# Side-chain preferences of a minibinder against a Terrabacteria cytoplasmic protein

The starting design is a 78-residue minibinder that lays two helices against a cytoplasmic protein from the Terrabacteria group, possibly a single domain of it. All structures and outcomes here are computed predictions, not measurements.

Target sequence: MLEIFKKMIGDKKEYKMMMARVEALPEDYQFVFKKIQNYMWNFSSGNGMDMLHMQYELIDLFEAGAAEGRQVLEITGDDVASFADELVANAKTYMVKYREDLNQSIKERLGKNKFNQ

Starting design: SNGLTPAETKILTAELVFLLVMVAIQKKELQAAKKRLKKAQDDGDDDKAAAAQDEVNDHKKQIKIFKGKVAGLTAALQ

In silico complex, binder last:
């Protein structure tokens, strides 16, 4: 019970701290970030923590580009959707690990006959 | 009767908590975007109104998606 409330508070604080970095970017970077973020949520298969990892990577990339005086489309290219698709593919790599951990737990408990599934 | 181990239940519960947090955040941001839309409309600022309307639409879509994920995960955990 208390652990769930602590997790809710921690998740909200983490998201707010992440978005504070986005709000420090130039306005065009902020707009593109939020559009990519919303796009990624549409195609997420429900592992939100993997998607946060990719959002931190995107923030790192945008902070570096802004620090070099680059325009946001120089970072993403004109085909922003293709750029975002690559970010989604990387997030699926993180999801694969969580999925494999789940399957391994099942196999270790129920797999004395190996693949008794 | 759901067939989940304690470890699997903890993982899915953590994801459910994250999704509930996201719904709450999106609802708060939707209300802020609605206030910006009303102010822009009252000011006659068509550009700001269009931008705020886009934000309102985006938050509504995200709330629907996150709520759908919450419903599916809640069913899996019962």
């Amino acid at each position: 019970m208390l652990e769930i409330f602590k997790k809710m508070i921690g998740d909200k604080k983490e998201y707010k701290m992440m978005m504070a970095r986005v709000e420090a970017l130039p306005e065009d970077y902020q707009f593109v970030f939020k559009k990519i973020q919303n796009y990624m949520w549409n195609f997420s298969s429900g592992n939100g923590m993997d998607m946060l990892h990719m959002q931190y990577e995107l923030i790192d990339l945008f902070e570096a580009g802004a620090a070099e005086g680059r325009q946001v489309l120089e970072i993403t290219g004109d085909d922003v959707a293709s750029f975002a698709d690559e970010l989604v593919a990387n997030a699926k790599t993180y999801m694969v690990k969580y999925r494999e951990d789940l399957n391994q737990s099942i196999k270790e408990r129920l797999g004395k006959n190996k693949f008794n599934q | 009767s759901n067939g989940l181990t304690p470890a699997e239940t903890k993982i899915l519960t953590a994801e459910l908590v994250f999704l509930l947090v996201m719904v709450a955040i999106q609802k708060k941001e939707l209300q802020a975007a609605k206030k910006r839309l009303k102010k822009a409309q009252d000011d006659g600022d068509d550009d700001k109104a269009a931008a705020a309307q886009d934000e309102v639409n985006d938050h509504k879509k995200q709330i629907k998606i996150f709520k759908g994920k919450v419903a599916g995960l809640t069913a899996a955990l019962q």

On binder helix 1, Ala14, Val17, Val21 and Ile25 follow the target helix spanning Lys7 to Tyr15, while Glu15 meets the target loop at Gly46 and Asn47. Binder Phe18, Met22, Gln62 and Phe66 gather around target Trp41. On helix 2, Asp54 and Asp58 pair with target Lys35.

Each round modifies the incumbent, the best design so far, and its changes carry forward only where stated. Residues belong to the binder unless identified as the target's.

## Contacts with the target's lysines

Round 1 tests Ala14→Lys + Asp54→Ser. Ala14 rests against target Lys7, and Asp54 forms a salt bridge with target Lys35. The variant is predicted to bind less avidly than the starting design, and its position on the target is uncertain. Either repulsion between lysines or the missing salt bridge could be responsible.

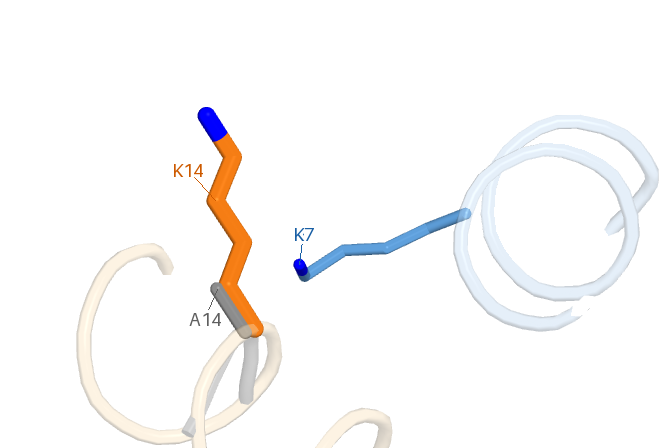
Ala14→Lys beside target Lys7, overlaid on the earlier pose, with the old side chain gray, the new one orange and the target residue blue. The close-ups each come from a single predicted structure, whose polar contacts are dashed; some don't hold up in repeat predictions, and the text doesn't count them.

Round 2 changes only the same partner of target Lys35, with Asp54→Met. Contact with the target is expected to weaken. No reliable arrangement emerges, but methionine cannot form a salt bridge, which suggests that the negative charge matters.

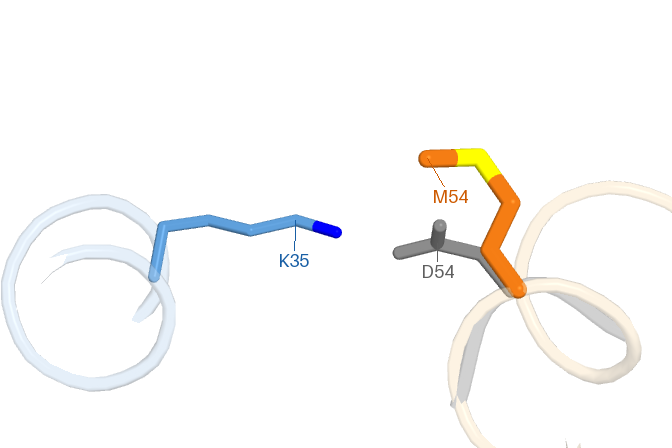
Asp54→Met beside target Lys35, overlaid on the earlier pose.

In round 3 the binder is altered by Val21→Asn + Ile65→Glu. Val21 nestles among target Met8, Asp11 and Lys12, while Ile65 grazes target Trp41 and Asn42. The predicted grip loosens, leaving no dependable placement. Both changes replace hydrocarbon with polar groups, which may be costly to bury.

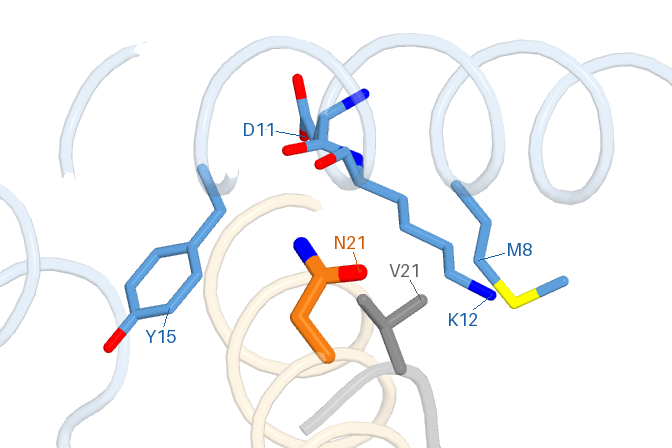
Val21→Asn with target Met8, Asp11, Lys12 and Tyr15.

## Helix 2 near target Asn38

Round 4 makes Gln62→Asn. The glutamine lies against target Asn38 and Trp41, hydrogen-bonding to the target's Asn38 backbone and to its Asn42. The modelled interface is plausibly far more stable, and this variant becomes the incumbent. Asn62 hydrogen-bonds to target Asn38, while Phe18 loses its contact with target Trp41. An amide that is one methylene shorter may fit with less strain, although the contacts alone do not explain so large a gain.

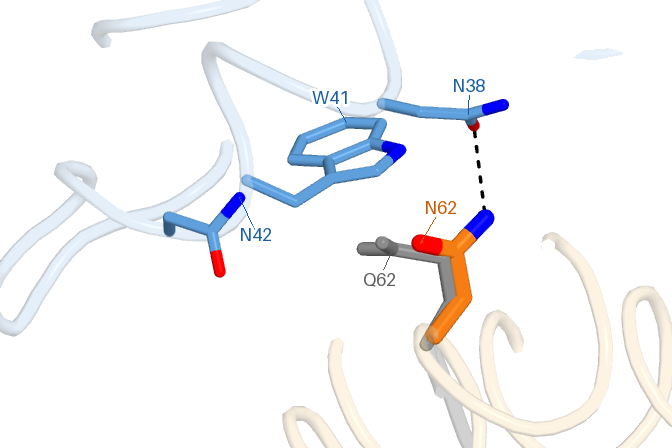
Gln62→Asn with target Asn38, Trp41 and Asn42.

Round 5 tests His59→Tyr, at a position without sustained target contact. The variant is expected to bind about as well as the incumbent, which stays. Asp58 now leans on target Asn38, but the tyrosine finds no lasting partner, probably because it lies outside the interface.

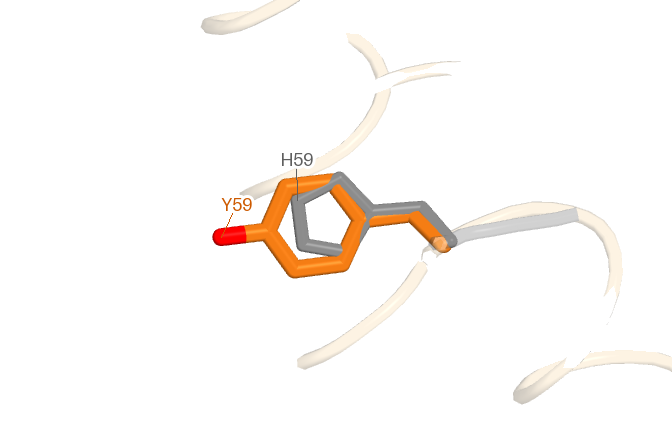
His59→Tyr, with no target residue near enough to draw.

## The binding faces of both helices

Round 6 applies Ala14→Glu + Phe66→Trp, where the old residues touch target Lys7 and Trp41, respectively. Contact with the target is predicted to weaken sharply. The complex cannot be modelled with confidence. Position 14 may prefer a small residue, or the larger ring may crowd target Trp41.

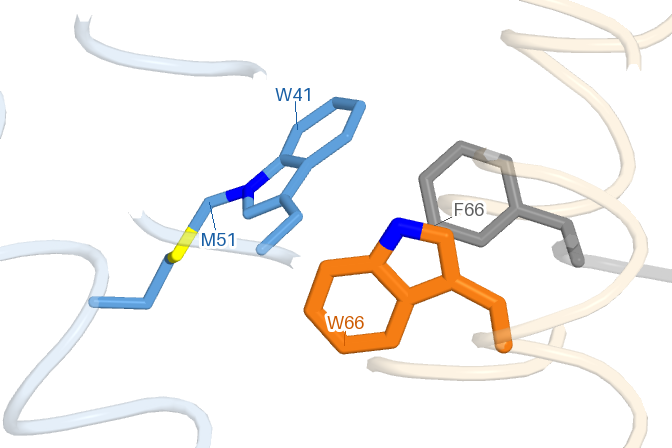
Phe66→Trp with target Trp41 and Met51.

In round 7 the binder receives Val21→Glu + Asp54→Gln + Asp58→Tyr + Lys64→His. Val21 contacts target Met8, Asp11 and Lys12, and both aspartates pair with target Lys35. Asp58 also hydrogen-bonds to target Asn38, while Lys64 has no steady partner. The predicted grip loosens greatly, and no trustworthy pose results. Removing the salt bridges and placing an acid near target Asp11 are both plausible causes.

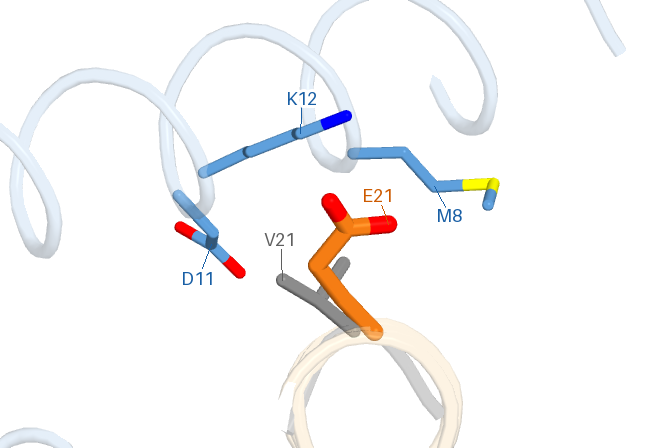
Val21→Glu with target Met8, Asp11 and Lys12, overlaid on the earlier pose.

Round 8 makes Ile25→Lys + Phe66→His, replacing residues that rest on target Tyr15 and Trp41, respectively. The interface is predicted to be much less stable, with its geometry unresolved. Both aromatic target residues probably prefer nonpolar neighbours, but the two effects cannot be separated.

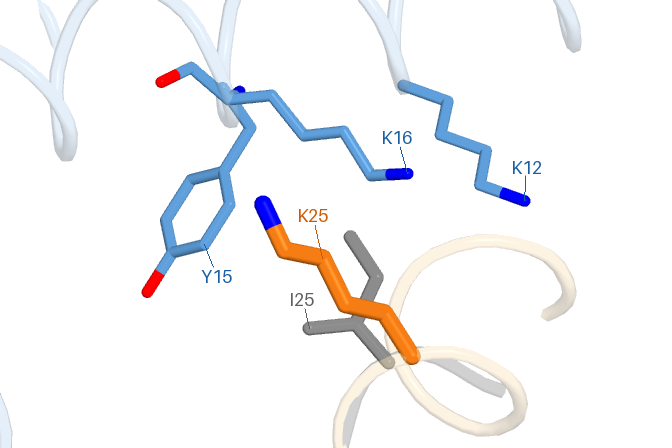
Ile25→Lys with target Lys12, Tyr15 and Lys16, overlaid on the earlier pose.

Round 9 tests Glu15→Met + Ile65→Ser. Glu15 hydrogen-bonds to the backbone of target Asn47 and Gly48, and Ile65 sits against target Asn42. The variant is expected to bind far less avidly than the incumbent, and it cannot be placed reliably. Methionine lacks the carboxylate that accepts those bonds and serine offers little packing surface, so either may contribute.

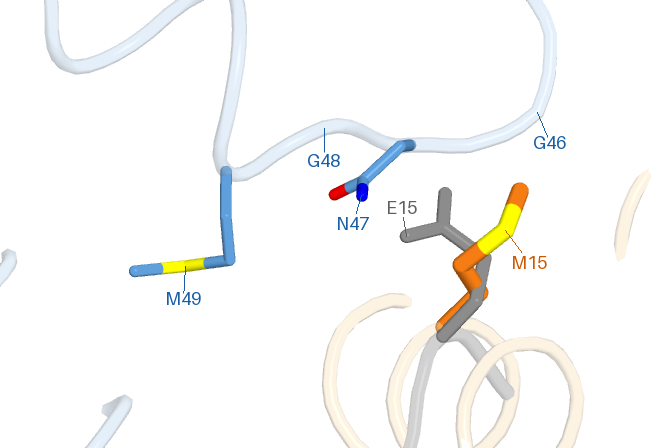
Glu15→Met with target Gly46, Asn47, Gly48 and Met49, overlaid on the earlier pose.

Round 10 applies Asp58→Tyr + Lys69→Ser. Asp58 engages target Lys35 and Asn38, while Lys69 hydrogen-bonds to the backbone of target Ser44. Modelled contact weakens severely, and no clear binding mode appears. The likely costs are a bulky ring in place of a salt bridge and a shorter reach toward the target loop.

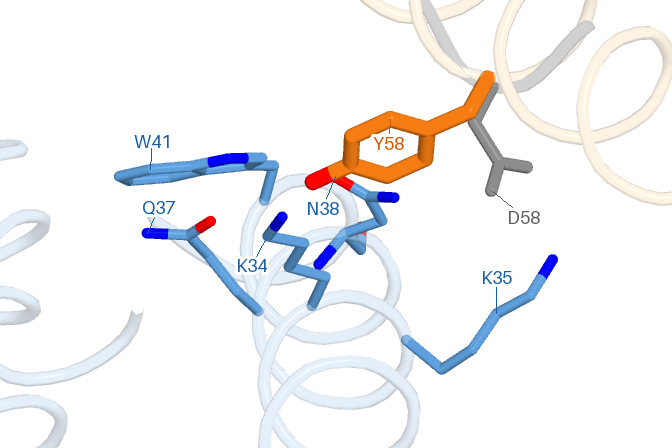
Asp58→Tyr with target Lys35, Asn38 and their neighbours, overlaid on the earlier pose.

In round 11 the binder is altered by Asn62→Leu, replacing the amide that hydrogen-bonds to target Asn38. Its predicted grip loosens. Leucine presses against target Asn38 and Trp41. Phe18 and Ile65 gain contact with that tryptophan as Met22 loses it, and Gln26 hydrogen-bonds to target Tyr15. These additions apparently fail to make up for the short polar side chain.

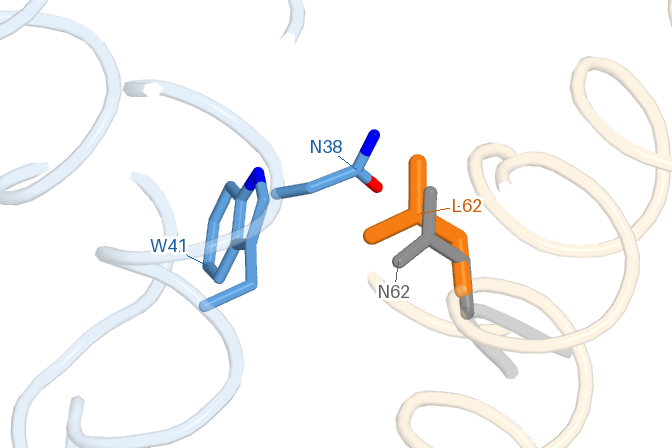
Asn62→Leu with target Asn38 and Trp41.

## Helix 1 and its target neighbours

Round 12 isolates Val21→Glu, at the site lined by target Met8, Asp11 and Lys12. The modelled interface is plausibly far less stable, and no convincing pose is found. Although a lysine is nearby, a longer, charged side chain probably fits poorly and repels target Asp11.

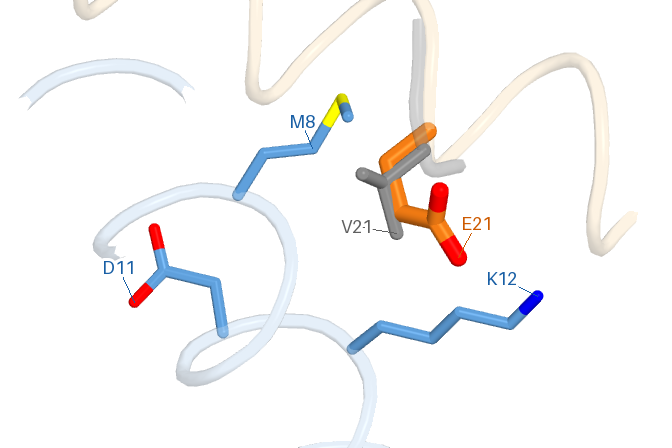
Val21→Glu with target Met8, Asp11 and Lys12.

Round 13 tests Glu15→Asp + Val17→Ile. Glu15 holds the backbone of target Asn47 and Gly48, and Val17 touches target Lys7 and Met8. The variant is predicted to bind more avidly, and both changes enter the incumbent. Ile17 additionally reaches target Ile4. Asp15 lies against target Asn47 and Gly48 without the backbone bonds, near the like charge of target Asp50. Leu19, Asp58 and Asn62 gain packing with target Asn47, Asn38 and Trp41, respectively. The broader packing may outweigh the polar losses, though neither change is tested alone.

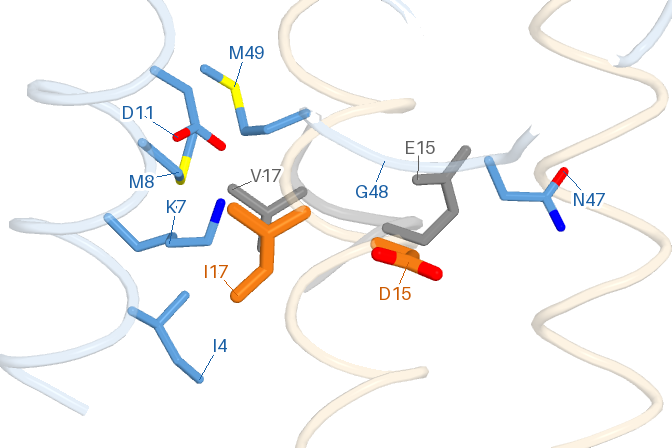
Val17→Ile + Glu15→Asp with target residues including Ile4, Lys7, Met8, Asn47 and Gly48.

Round 14 applies Asp15→Glu + Leu20→Ile. Asp15 touches target Asn47 and Gly48, whereas Leu20 has no persistent contact. Binding is expected to weaken. Glu15 meets target Asn47 without recovering the backbone bonds, and Ile20 only brushes target Met8. Leu19 loses target Asn47, and Lys69 loses its hydrogen bonds to target Gly46 and Asn47, suggesting a poorer fit along the loop.

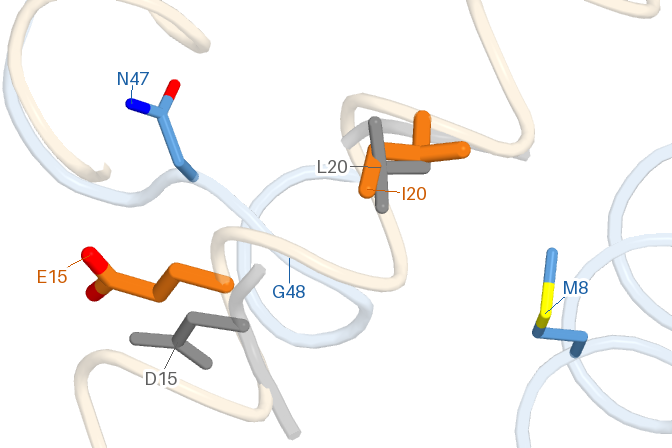
Asp15→Glu + Leu20→Ile with target Met8, Asn47 and Gly48.

In round 15 the binder receives Leu19→Met + Val21→Ile. Leu19 rests on target Asn47, and Val21 on target Met8, Asp11 and Lys12. The predicted grip loosens greatly. Ile21 keeps the same partners, but Met19 merely skims target Gly48. Asp15 loses that glycine, and Phe18 loses target Asp11 and Met49. Extra bulk at position 21 may push the helix out of place, although the methionine could also be responsible.

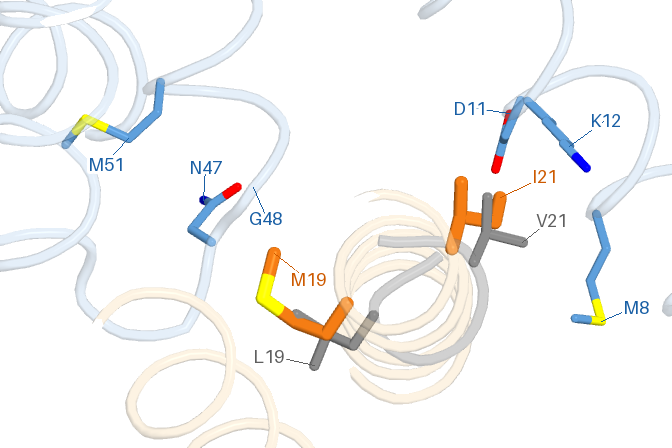
Val21→Ile + Leu19→Met with target Met8, Asp11, Lys12, Asn47, Gly48 and Met51.

## The target loop and neighbouring Trp41

Round 16 makes Asp15→Ser + Leu73→Ser. Both old residues touch target Asn47, and Asp15 also meets target Gly48. The interface is predicted to be much less stable. Ser15 hydrogen-bonds to target Asn47 and Lys69 to target Ser44, but Ser73 makes no lasting contact. Phe18 trades target Gly48 and Met51 for target Asn47, and Asn62 leaves target Trp41. The new hydrogen bonds seem insufficient to offset the lost packing.

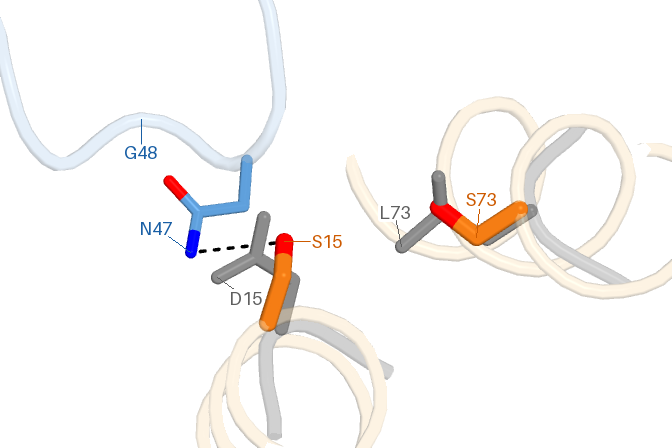
Asp15→Ser + Leu73→Ser with target Asn47 and Gly48.

Round 17 tests Glu29→Thr + Asp58→Glu + Asn62→Gln + Phe66→Trp. Glu29 grazes target Tyr15, Asp58 engages target Lys35 and Asn38, Asn62 meets target Asn38 and Trp41, and Phe66 adjoins that tryptophan. The variant is predicted to bind far less avidly than the incumbent, and its placement is uncertain. Enlarging three residues on one helical face may overcrowd the interface, even with their chemistry preserved.

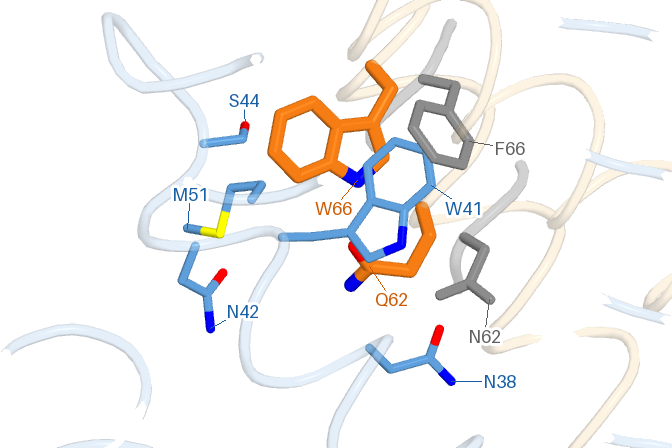
Phe66→Trp + Asn62→Gln with target Asn38, Trp41, Asn42, Ser44 and Met51.

Round 18 applies Asp15→Glu + Ala24→Glu + Lys69→Asn + Leu73→Val. Asp15 touches target Asn47 and Gly48, Ala24 has no steady partner, and Leu73 rests on target Asn47. Lys69 hydrogen-bonds to target Gly46 and Asn47 and lies against target Met51. Contact is expected to strengthen, and all four changes are kept.

Glu24 forms a salt bridge with target Lys12, Glu15 hydrogen-bonds to the backbone of target Gly48 and Met49, and Asn69 bonds to both the backbone and side chain of target Ser44. Val73 only brushes target Gly46. Ala14 gains target Met49, Leu19 loses target Asn47, and Phe18 regains target Trp41 while giving up target Asp11 and Met51. The new polar contacts plausibly account for the gain, but no single change can be credited.

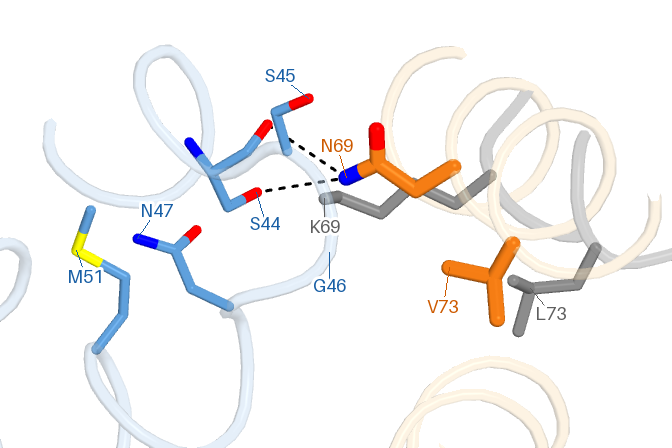
Lys69→Asn + Leu73→Val with target Ser44, Ser45, Gly46, Asn47 and Met51.

## The whole interface

The round 18 variant is the best overall, with far stronger predicted binding than the start. It carries Val17→Ile + Ala24→Glu + Gln62→Asn + Lys69→Asn + Leu73→Val, and its interface is modelled with confidence, although Lys28 sits near the like charge of target Lys12.

Final design: SNGLTPAETKILTAELIFLLVMVEIQKKELQAAKKRLKKAQDDGDDDKAAAAQDEVNDHKKNIKIFKGNVAGVTAALQ

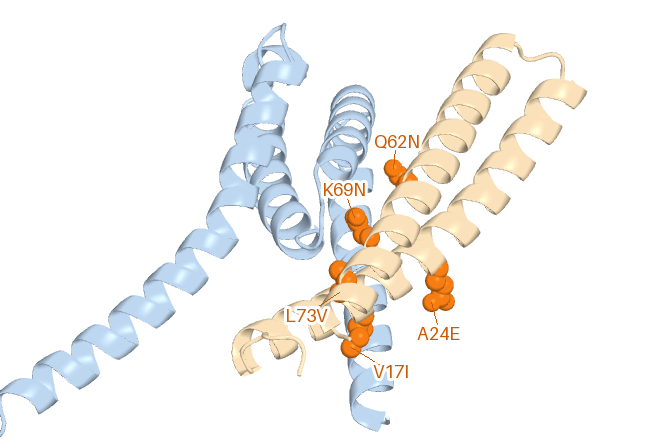
The final complex, with the target pale blue, the binder pale orange and side chains that differ from the start as orange spheres.

Single changes give the clearest guidance. The predictions favor asparagine over glutamine or leucine at position 62, facing target Asn38. They also favor a compact, nonpolar valine at 21, beside target Met8 and Asp11, and an aspartate at 54 for target Lys35.

Combined changes and modelled contacts support the rest more tentatively. The predictions favor hydrophobic side chains across the centre: Ile17 against target Ile4 and Met8, Met22 and Ile25 against target Tyr15, and Phe18, Ile65 and Phe66 around target Trp41. The preferred polar partners are Asp58 for target Lys35 and Asn38, Glu24 for target Lys12, and Asn69 for target Ser44. Position 15 suits an acid beside the target loop, with the better length apparently depending on the other changes present.

The predictions argue against adding charge or bulk at 21, removing the acids opposite target Lys35, making the hydrophobic contacts polar, and enlarging positions 58, 62 and 66.